Researcher: The target is a Roadblock/LAMTOR2 domain-containing protein from Actinomycetota, and the binder is a 64-residue minibinder.
Target sequence: MYESAEKAFKEMLDISTDIDKAILYAGETVVTSNFPESLNAAMIAKGQQLAAMGDARAADMKSAPLTQLVVDAGCAGMVFFAREPKADGLAVLATGKKDSRIGLVFYDMKTCMRDAQEVEEEAEAEA
Starting binder: NKKGKPRIIGFKDIDGDPTLIIQLKGRTKEEVEKEIEELENSPDKDSPAIKKQITFLKEILKNL

Modelled complex:
């Protein structure tokens, strides 16, 4: 069920030299994570808090709901949040080193989510 | 833990992605311009990933 998601997640971590820790989740369910397991629930909660803050700002600007958010904490590094607008609840929260390339990180996170939710319908065709 | 005081650099739709950028430490125009120049001179400047990065940096620059 999550086998393609784990593959996409590992590819994201292999390709991105900026991401340190990440969690791919759906709603409140961990899909896969390289955070210590005891932290997964807290990380999902932080992602949901960031999403809510971004959505409030989007509403103020009369924009579509937020899909990407970055907090640049300087020497402490960066926190990235991204979610799929069409797949309610599917999201990635990641931490990155200082001076992470924000656009590259978001590109990699978006690719991860897209590949993860593209469950192989072709694989089911052999049934 | 990243709920510090937000200094919103920009809220923009970037290639169809409503995006919020929050900085707890400011960046200078010179730093952003230098990174854009380096990426535009890179051999990978035409890749989708690098184009996305340049777009993000240009949006940041507009708010500085």
């Amino acid at each position: 069920m999550y086998e393609s998601a784990e593959k996409a997640f590992k590819e994201m971590l292999d390709i991105s030299t900026d991401i340190d820790k990440a969690i791919l989740y759906a709603g409140e369910t961990v899909v896969t994570s390289n955070f210590p397991e005891s932290l997964n629930a807290a990380m999902i909660a932080k992602g949901q808090q960031l999403a809510a803050m971004g959505d409030a700002r989007a509403a103020d600007m009369k924009s579509a709901p937020l899909t990407q958010l970055v907090v640049d904490a300087g020497c402490a590094g960066m926190v990235f949040f991204a979610r799929e607008p069409k797949a309610d609840g599917l999201a990635v929260l990641a931490t990155g080193k200082k001076d992470s390339r924000i656009g590259l990180v978001f590109y990699d996170m978006k690719t991860c989510m897209r590949d993860a939710q593209e469950v192989e319908e072709e694989a089911e065709a052999e049934a | 833990n990243k709920k510090g005081k937000p200094r919103i650099i920009g809220f923009k739709d970037i290639d169809g992605d409503p995006t919020l950028i929050i900085q707890l430490k400011g960046r200078t125009k010179e730093e952003v311009e230098k990174e854009i120049e380096e990426l535009e001179n890179s051999p990978d400047k035409d890749s989708p990933a690098i184009k996305k990065q340049i777009t993000f940096l240009k949006e940041i620059l507009k708010n500085l």
Every structure here is a prediction, and each verdict on binding comes from scoring the interface in it, not from a measurement. The first mutant carries two replacements on the binder's helix 2, p.Gln53Arg and p.Phe56Leu. What do they do?

Modeller: The starting design has no placement on the target that the prediction trusts, so no contact can be assigned to Gln53 or Phe56. The mutant is predicted to weaken binding. Arg53 and Leu56 are no better placed, so contacts can't explain the drop or divide it between the two. The starting design remains the best design so far.

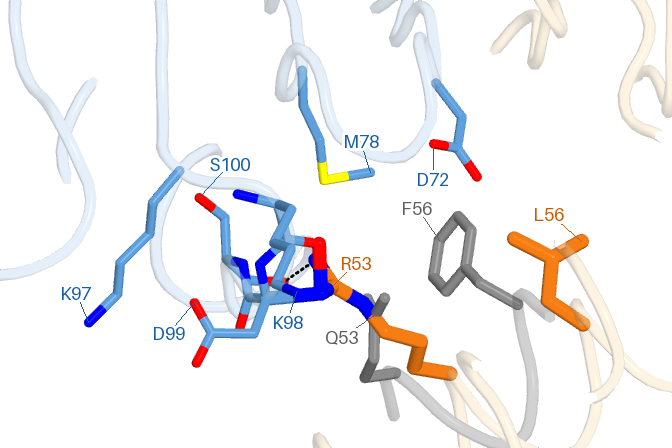
Close-up of p.Gln53Arg and p.Phe56Leu, old side chains gray, new ones orange and target residues blue, including Asp72, Met78 and Asp99, with the old binder laid onto the new pose. These views use one predicted model apiece and draw its polar contacts as dashes; the text counts only contacts that most of the models share.

Researcher: Next, p.Lys3Gln and p.Arg27Tyr, both in binder loops. Each removes a positive charge.

Modeller: Again, neither old residue has a contact that can be trusted. This mutant is inferior by the score. Gln3 and Tyr27 have no reliable position either, so the cause stays open, and the starting design is kept.

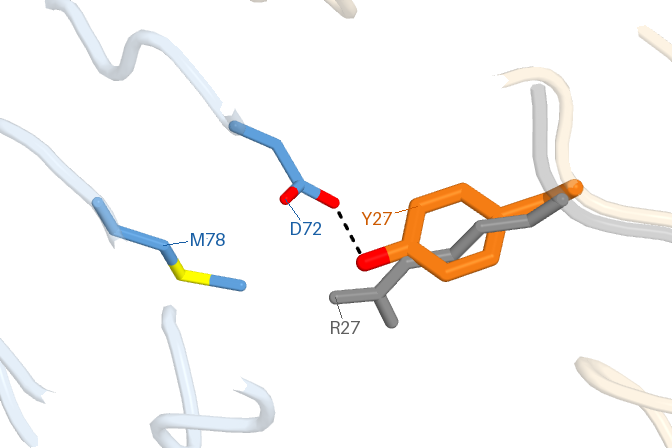
Close-up of p.Arg27Tyr, with the target's Asp72 and Met78.

Researcher: What about a single replacement on strand 2, p.Pro18Gly?

Modeller: Pro18 can't yet be tied to any target residue. The replacement is predicted to be harmful, and the starting design stays in place. Gly18 has no dependable pose to inspect. One possible reason is that glycine is more flexible than proline and has no side chain to offer.

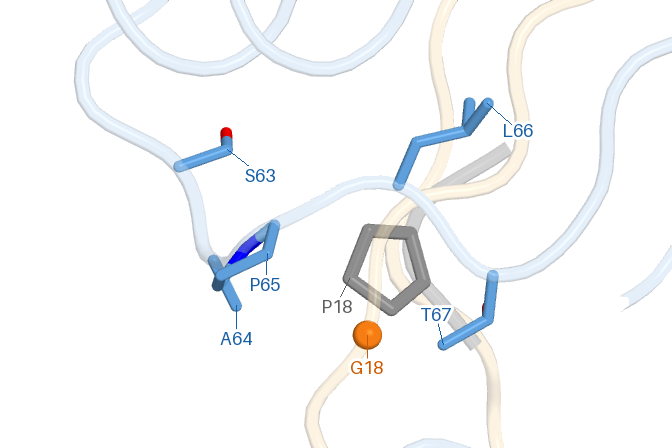
Close-up of p.Pro18Gly, with the target's Ala64, Pro65, Leu66 and Thr67.

Researcher: Now p.Phe11Trp on strand 1 together with p.Gln53Ala on helix 2. One side chain grows and the other shrinks.

Modeller: Both positions still lack a trustworthy placement in the starting design. Computed binding goes down. Trp11 and Ala53 are equally unplaced, so nothing visible accounts for it, and neither replacement can be blamed alone. The starting design is still the best design so far.

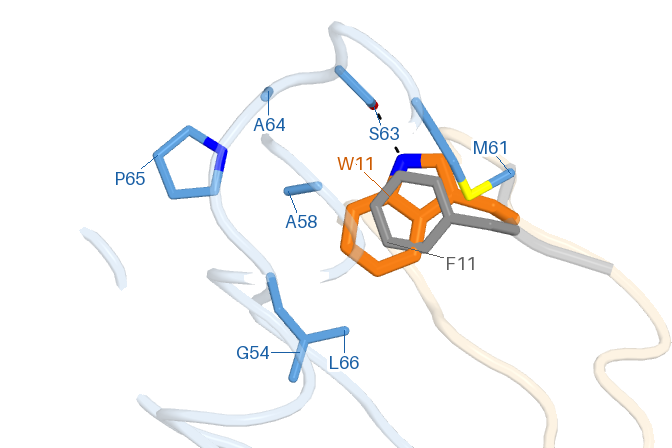
Close-up of p.Phe11Trp, with the target's Ala58, Met61, Pro65 and Leu66 among the residues drawn.

Researcher: The next mutant swaps two oily residues for charged ones: p.Ile14Asp in a loop and p.Ile50Arg on helix 2.

Modeller: The old isoleucines have no assignable contacts. The mutant is predicted to strengthen binding, so both replacements are carried forward. The new contacts don't explain why: Asp14 holds no lasting contact, and Arg50 sits near the target's Arg101, where two positive charges should repel. What does change is that the interface can now be read residue by residue.

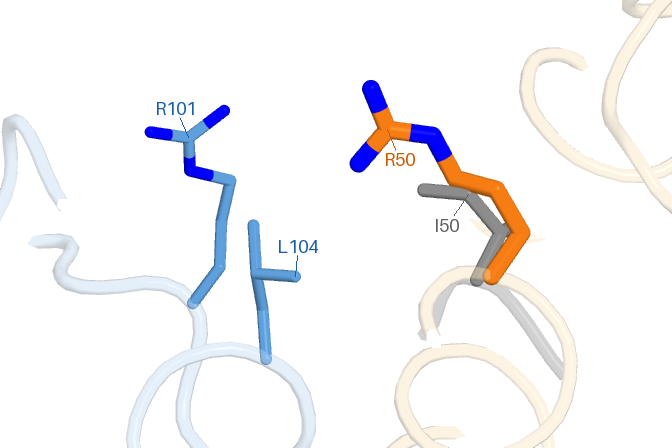
Close-up of p.Ile50Arg, with the target's Arg101 and Leu104.

Researcher: With that as the best design so far, consider p.Pro18Ala plus p.Lys52Ile on helix 2.

Modeller: Pro18 rests against the target's Ala64 and Pro65, and its backbone hydrogen-bonds with the backbone of Thr67 and Gln68. Lys52 hydrogen-bonds to Gln68 and lies along Gly103, Phe106 and Tyr107. Replacing both is predicted to impair binding badly, and the trusted pose disappears. Alanine has less surface than proline, and isoleucine can't form lysine's side-chain hydrogen bond; either loss may matter, but the pair doesn't show which. Pro18 and Lys52 stay.

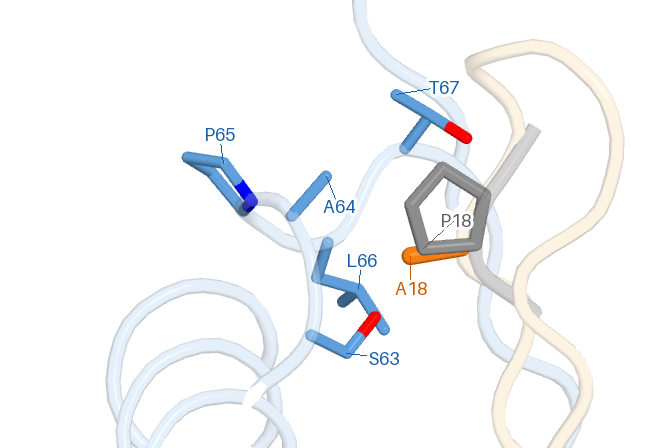
Close-up of p.Pro18Ala, with the target's Ala64, Pro65, Leu66 and Thr67.

Researcher: Then p.Gly10Ile on strand 1, on its own.

Modeller: Gly10 makes no lasting contact with the target. The mutant is superior by the score and becomes the best design so far. Ile10 now lies against the target's Ala58 and Met61, probably because it brings an oily side chain where there was none. Nearby, Pro18 gains contact with Leu66 and Thr67 but loses Ala64, and Asp17 lets go of Thr67.

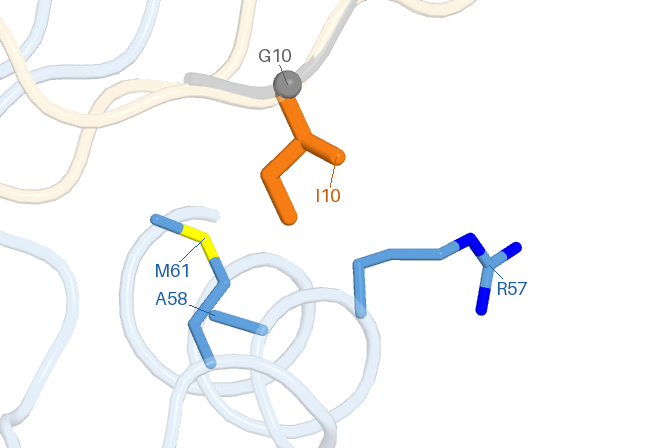
Close-up of p.Gly10Ile, with the target's Arg57, Ala58 and Met61.

Researcher: Add p.Leu24Phe, in the loop after strand 2.

Modeller: Leu24 pairs backbone to backbone with the target's Asp72, and its side chain touches Ala73. The replacement is predicted to be helpful and is carried forward. Phe24 keeps the backbone pairing and moves its side chain onto Val71. The likely benefit is a larger oily surface against that valine.

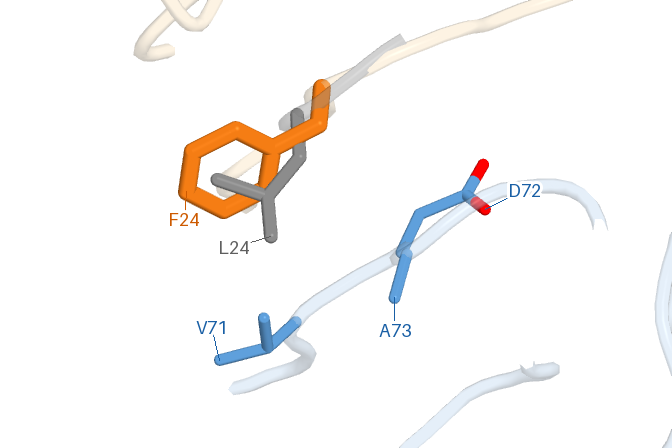
Close-up of p.Leu24Phe, with the target's Val71, Asp72 and Ala73.

Researcher: Now two positive residues on helix 2 become oily: p.Arg50Ile, which restores the starting residue, and p.Lys52Met.

Modeller: Arg50 lies against the target's Leu104, while Lys52 hydrogen-bonds to Gln68 and covers Gly103, Phe106 and Tyr107. Giving up those contacts is nevertheless predicted to improve binding, and the mutant becomes the best design so far. Ile50 only grazes Leu104, and Met52 keeps just Gly103. Elsewhere, Asp13 forms a salt bridge with Lys110, Asp17 meets Gln68 and Pro18 regains Ala64, though its backbone hydrogen bond to Thr67 goes. Perhaps less positive charge suits a surface that already holds Arg101 and Lys110, but the two replacements aren't separated.

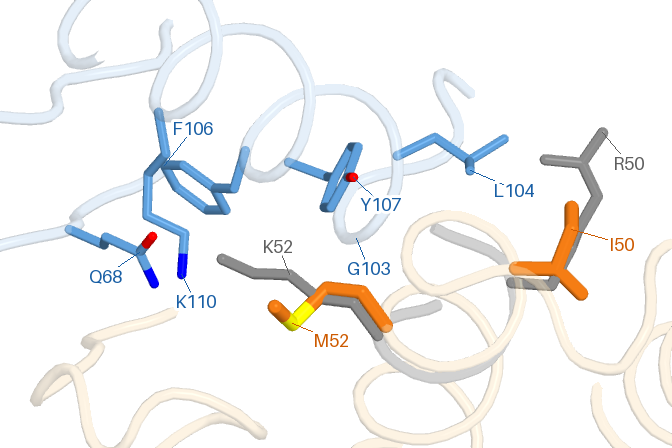
Close-up of p.Arg50Ile and p.Lys52Met, with the target's Gln68, Gly103, Leu104, Phe106, Tyr107 and Lys110.

Researcher: Two neighbouring loop acids go next: p.Asp14Ile and p.Asp15Tyr.

Modeller: Asp14 has no lasting contact; Asp15 forms a salt bridge with the target's Lys110. Computed binding stays about level, so the pair is predicted to be harmless but isn't adopted. Ile14 also touches nothing lasting, while Tyr15 lies over Tyr107 and Lys110. That aromatic contact may make up for the lost charge pair. Met52 also reaches Phe106 and Lys110, and Asp17 loses Gln68.

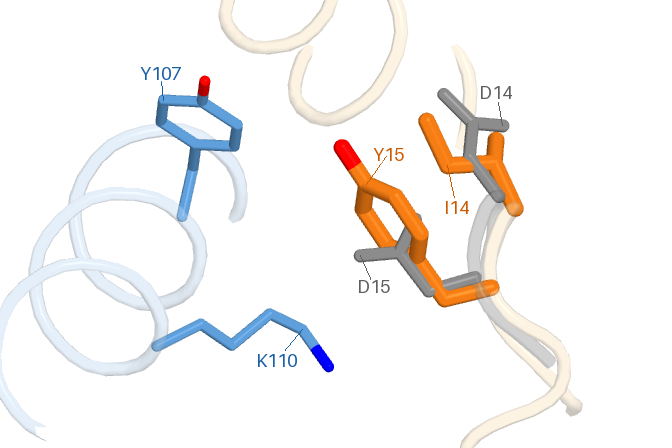
Close-up of p.Asp14Ile and p.Asp15Tyr, with the target's Tyr107 and Lys110.

Researcher: What follows from p.Ile22Arg on strand 2 with p.Glu35Lys on helix 1?

Modeller: Ile22 pairs through its backbone with the target's Val70 and Asp72 and rests its side chain on Val71. Glu35 makes only slight contact with Arg101. The mutant is predicted to weaken binding greatly, and no reliable pose survives. A charged arginine is a poor match for Val71, and Lys35 would bring positive charge towards Arg101. Either could contribute, so the best design so far is unchanged.

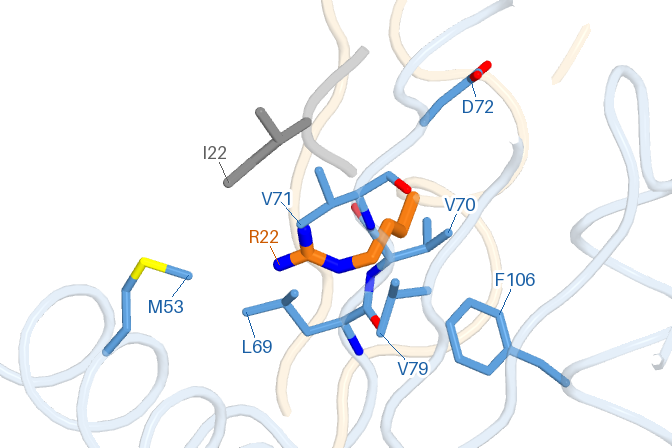
Close-up of p.Ile22Arg, laid onto the earlier design's pose, with the target's Val70, Val71, Asp72 and Phe106 among the residues drawn.

Researcher: And p.Ala49Thr with p.Gln53Leu, both on helix 2?

Modeller: Ala49 sits against the target's Tyr107. Gln53 touches Arg101 and Leu104, and its side chain hydrogen-bonds to the backbone of Gly103 and Leu104. Together the replacements are predicted to be very harmful, and the pose is lost. Leucine can't make glutamine's hydrogen bonds, which may be part of the cause, but Thr49 isn't tested apart from it. Ala49 and Gln53 are retained.

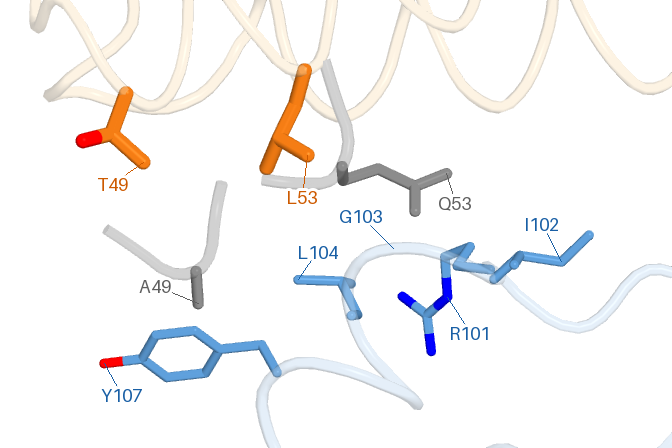
Close-up of p.Ala49Thr and p.Gln53Leu, laid onto the earlier design's pose, with the target's Arg101, Gly103, Leu104 and Tyr107 among the residues drawn.

Researcher: Next, an acid is removed on strand 1 and another is introduced on strand 2: p.Asp13Leu and p.Gln23Asp.

Modeller: Asp13 hydrogen-bonds to the target's Gln68 and forms a salt bridge with Lys110. Gln23 hydrogen-bonds to Asp72 and lies against it. The mutant is inferior by the score and is dropped. Leu13 makes only a faint contact with Gln68, while Asp23 faces Asp72. A lost charge pair and a new repulsion would both fit the decline. New contacts from Asp17 to Thr67, Phe24 to Asp72 and Lys25 to Gly74 don't make up for it.

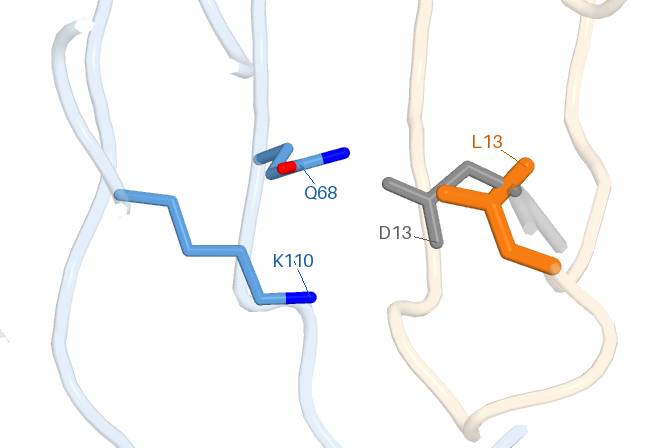
Close-up of p.Asp13Leu, with the target's Gln68 and Lys110.

Researcher: Does a bigger side chain help on strand 2, with p.Ile21Phe alone?

Modeller: Ile21 rests on the target's Val70. The replacement is predicted to impair binding, so Ile21 stays. Phe21 actually touches more, reaching Val70, Asp72 and Ile102, but Gln23 loses its hydrogen bond to Asp72. The extra bulk may disturb that neighbour; more contact isn't automatically better.

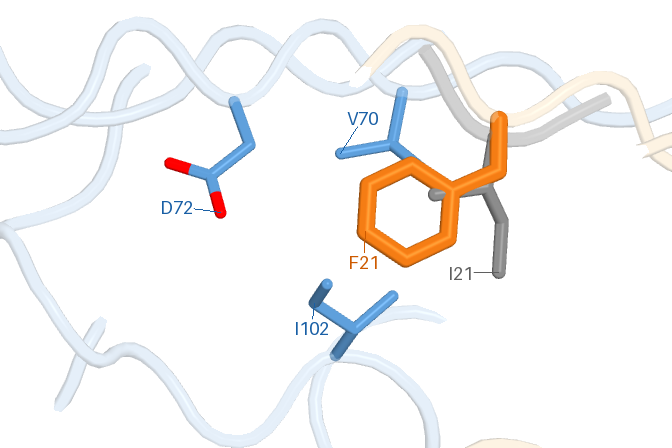
Close-up of p.Ile21Phe, with the target's Val70, Asp72 and Ile102.

Researcher: Then p.Lys12Gln on strand 1, which removes a positive charge.

Modeller: Lys12 has no lasting contact with the target. Predicted binding hardly moves, and the best design so far is kept. Gln12 has no lasting contact either, which fits a position that plays little direct part in the interface.

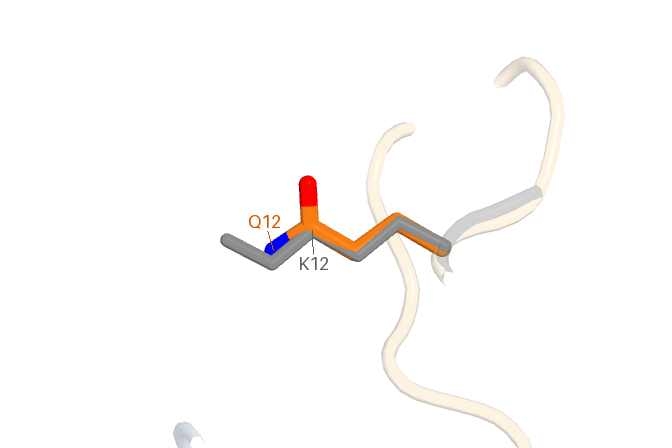
Close-up of p.Lys12Gln, with no target residue close enough to be drawn.

Researcher: Last, p.Ile22Phe and p.Phe24Ala, which enlarge one side chain and trim another.

Modeller: Ile22 and Phe24 both rest on the target's Val71; Ile22 pairs through its backbone with Val70 and Asp72, and Phe24 with Asp72. Computed binding goes down, and the mutant is set aside. All those backbone pairings remain, Phe22 adds Leu69, and Pro18 gains a backbone hydrogen bond to Thr67. Ala24, however, no longer reaches Val71, a plausible cause, though Phe22 may share it.

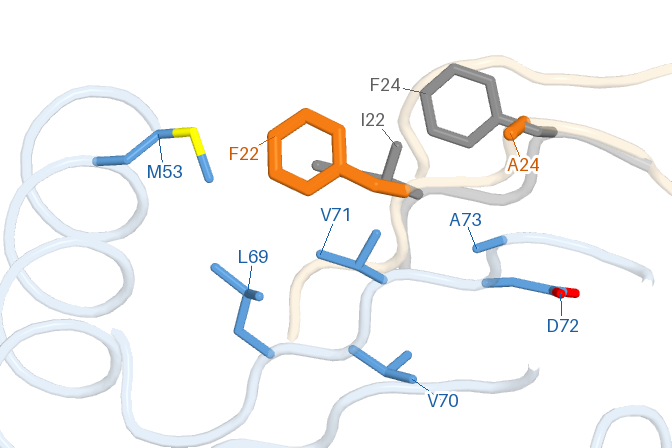
Close-up of p.Ile22Phe and p.Phe24Ala, with the target's Leu69, Val70, Val71 and Asp72 among the residues drawn.

Researcher: Which design finishes ahead?

Modeller: The mutant that gained Ile50 and Met52. Relative to the start it carries p.Gly10Ile, p.Ile14Asp, p.Leu24Phe and p.Lys52Met. It is predicted to bind far better than the starting design, and its modelled interface is now a confident one.
Final binder: NKKGKPRIIIFKDDDGDPTLIIQFKGRTKEEVEKEIEELENSPDKDSPAIKMQITFLKEILKNL

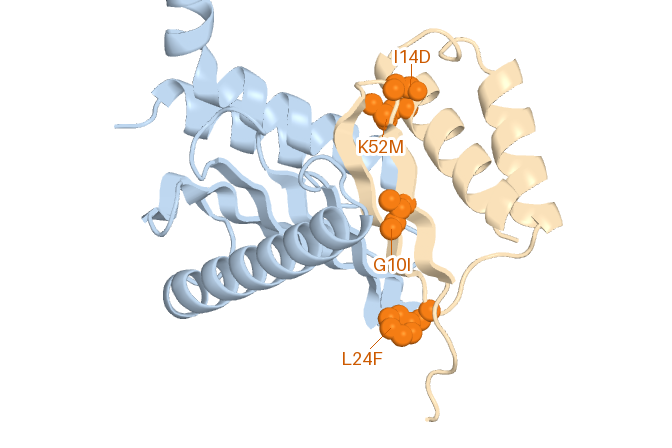
The whole final complex, target pale blue and binder pale orange, with side chains that differ from the start as orange spheres.

Researcher: So what does this target want from a binder?

Modeller: The predictions favor a strand, binder residues 18 to 24, paired along the target's Thr67 to Asp72. Its side chains should be oily where they meet valines: isoleucine at 21 and 22, phenylalanine at 24. Size needs care, since phenylalanine at 21 scores worse. Proline suits position 18; glycine alone is worse there, and alanine fails alongside another change. Gln23 suits Asp72, where an acid risks repulsion.

On strand 1, an oily residue at 10 is favored beside Met61. Acids at 13, 15 and 17 can pair with Lys110, although tyrosine at 15 does about as well when tested with Ile14.

On helix 2, the predictions favor a small alanine at 49 near Tyr107, a glutamine at 53 for the backbone of Gly103 and Leu104, and an aromatic at 56 against Ile102 and Phe106. Those preferences come from paired replacements, so they are less certain. So is the case for methionine at 52, which arrives with Ile50.

What to avoid, on these predictions, is charge facing the valines, an acid beside Asp72, and probably extra positive charge near Arg101 and Lys110.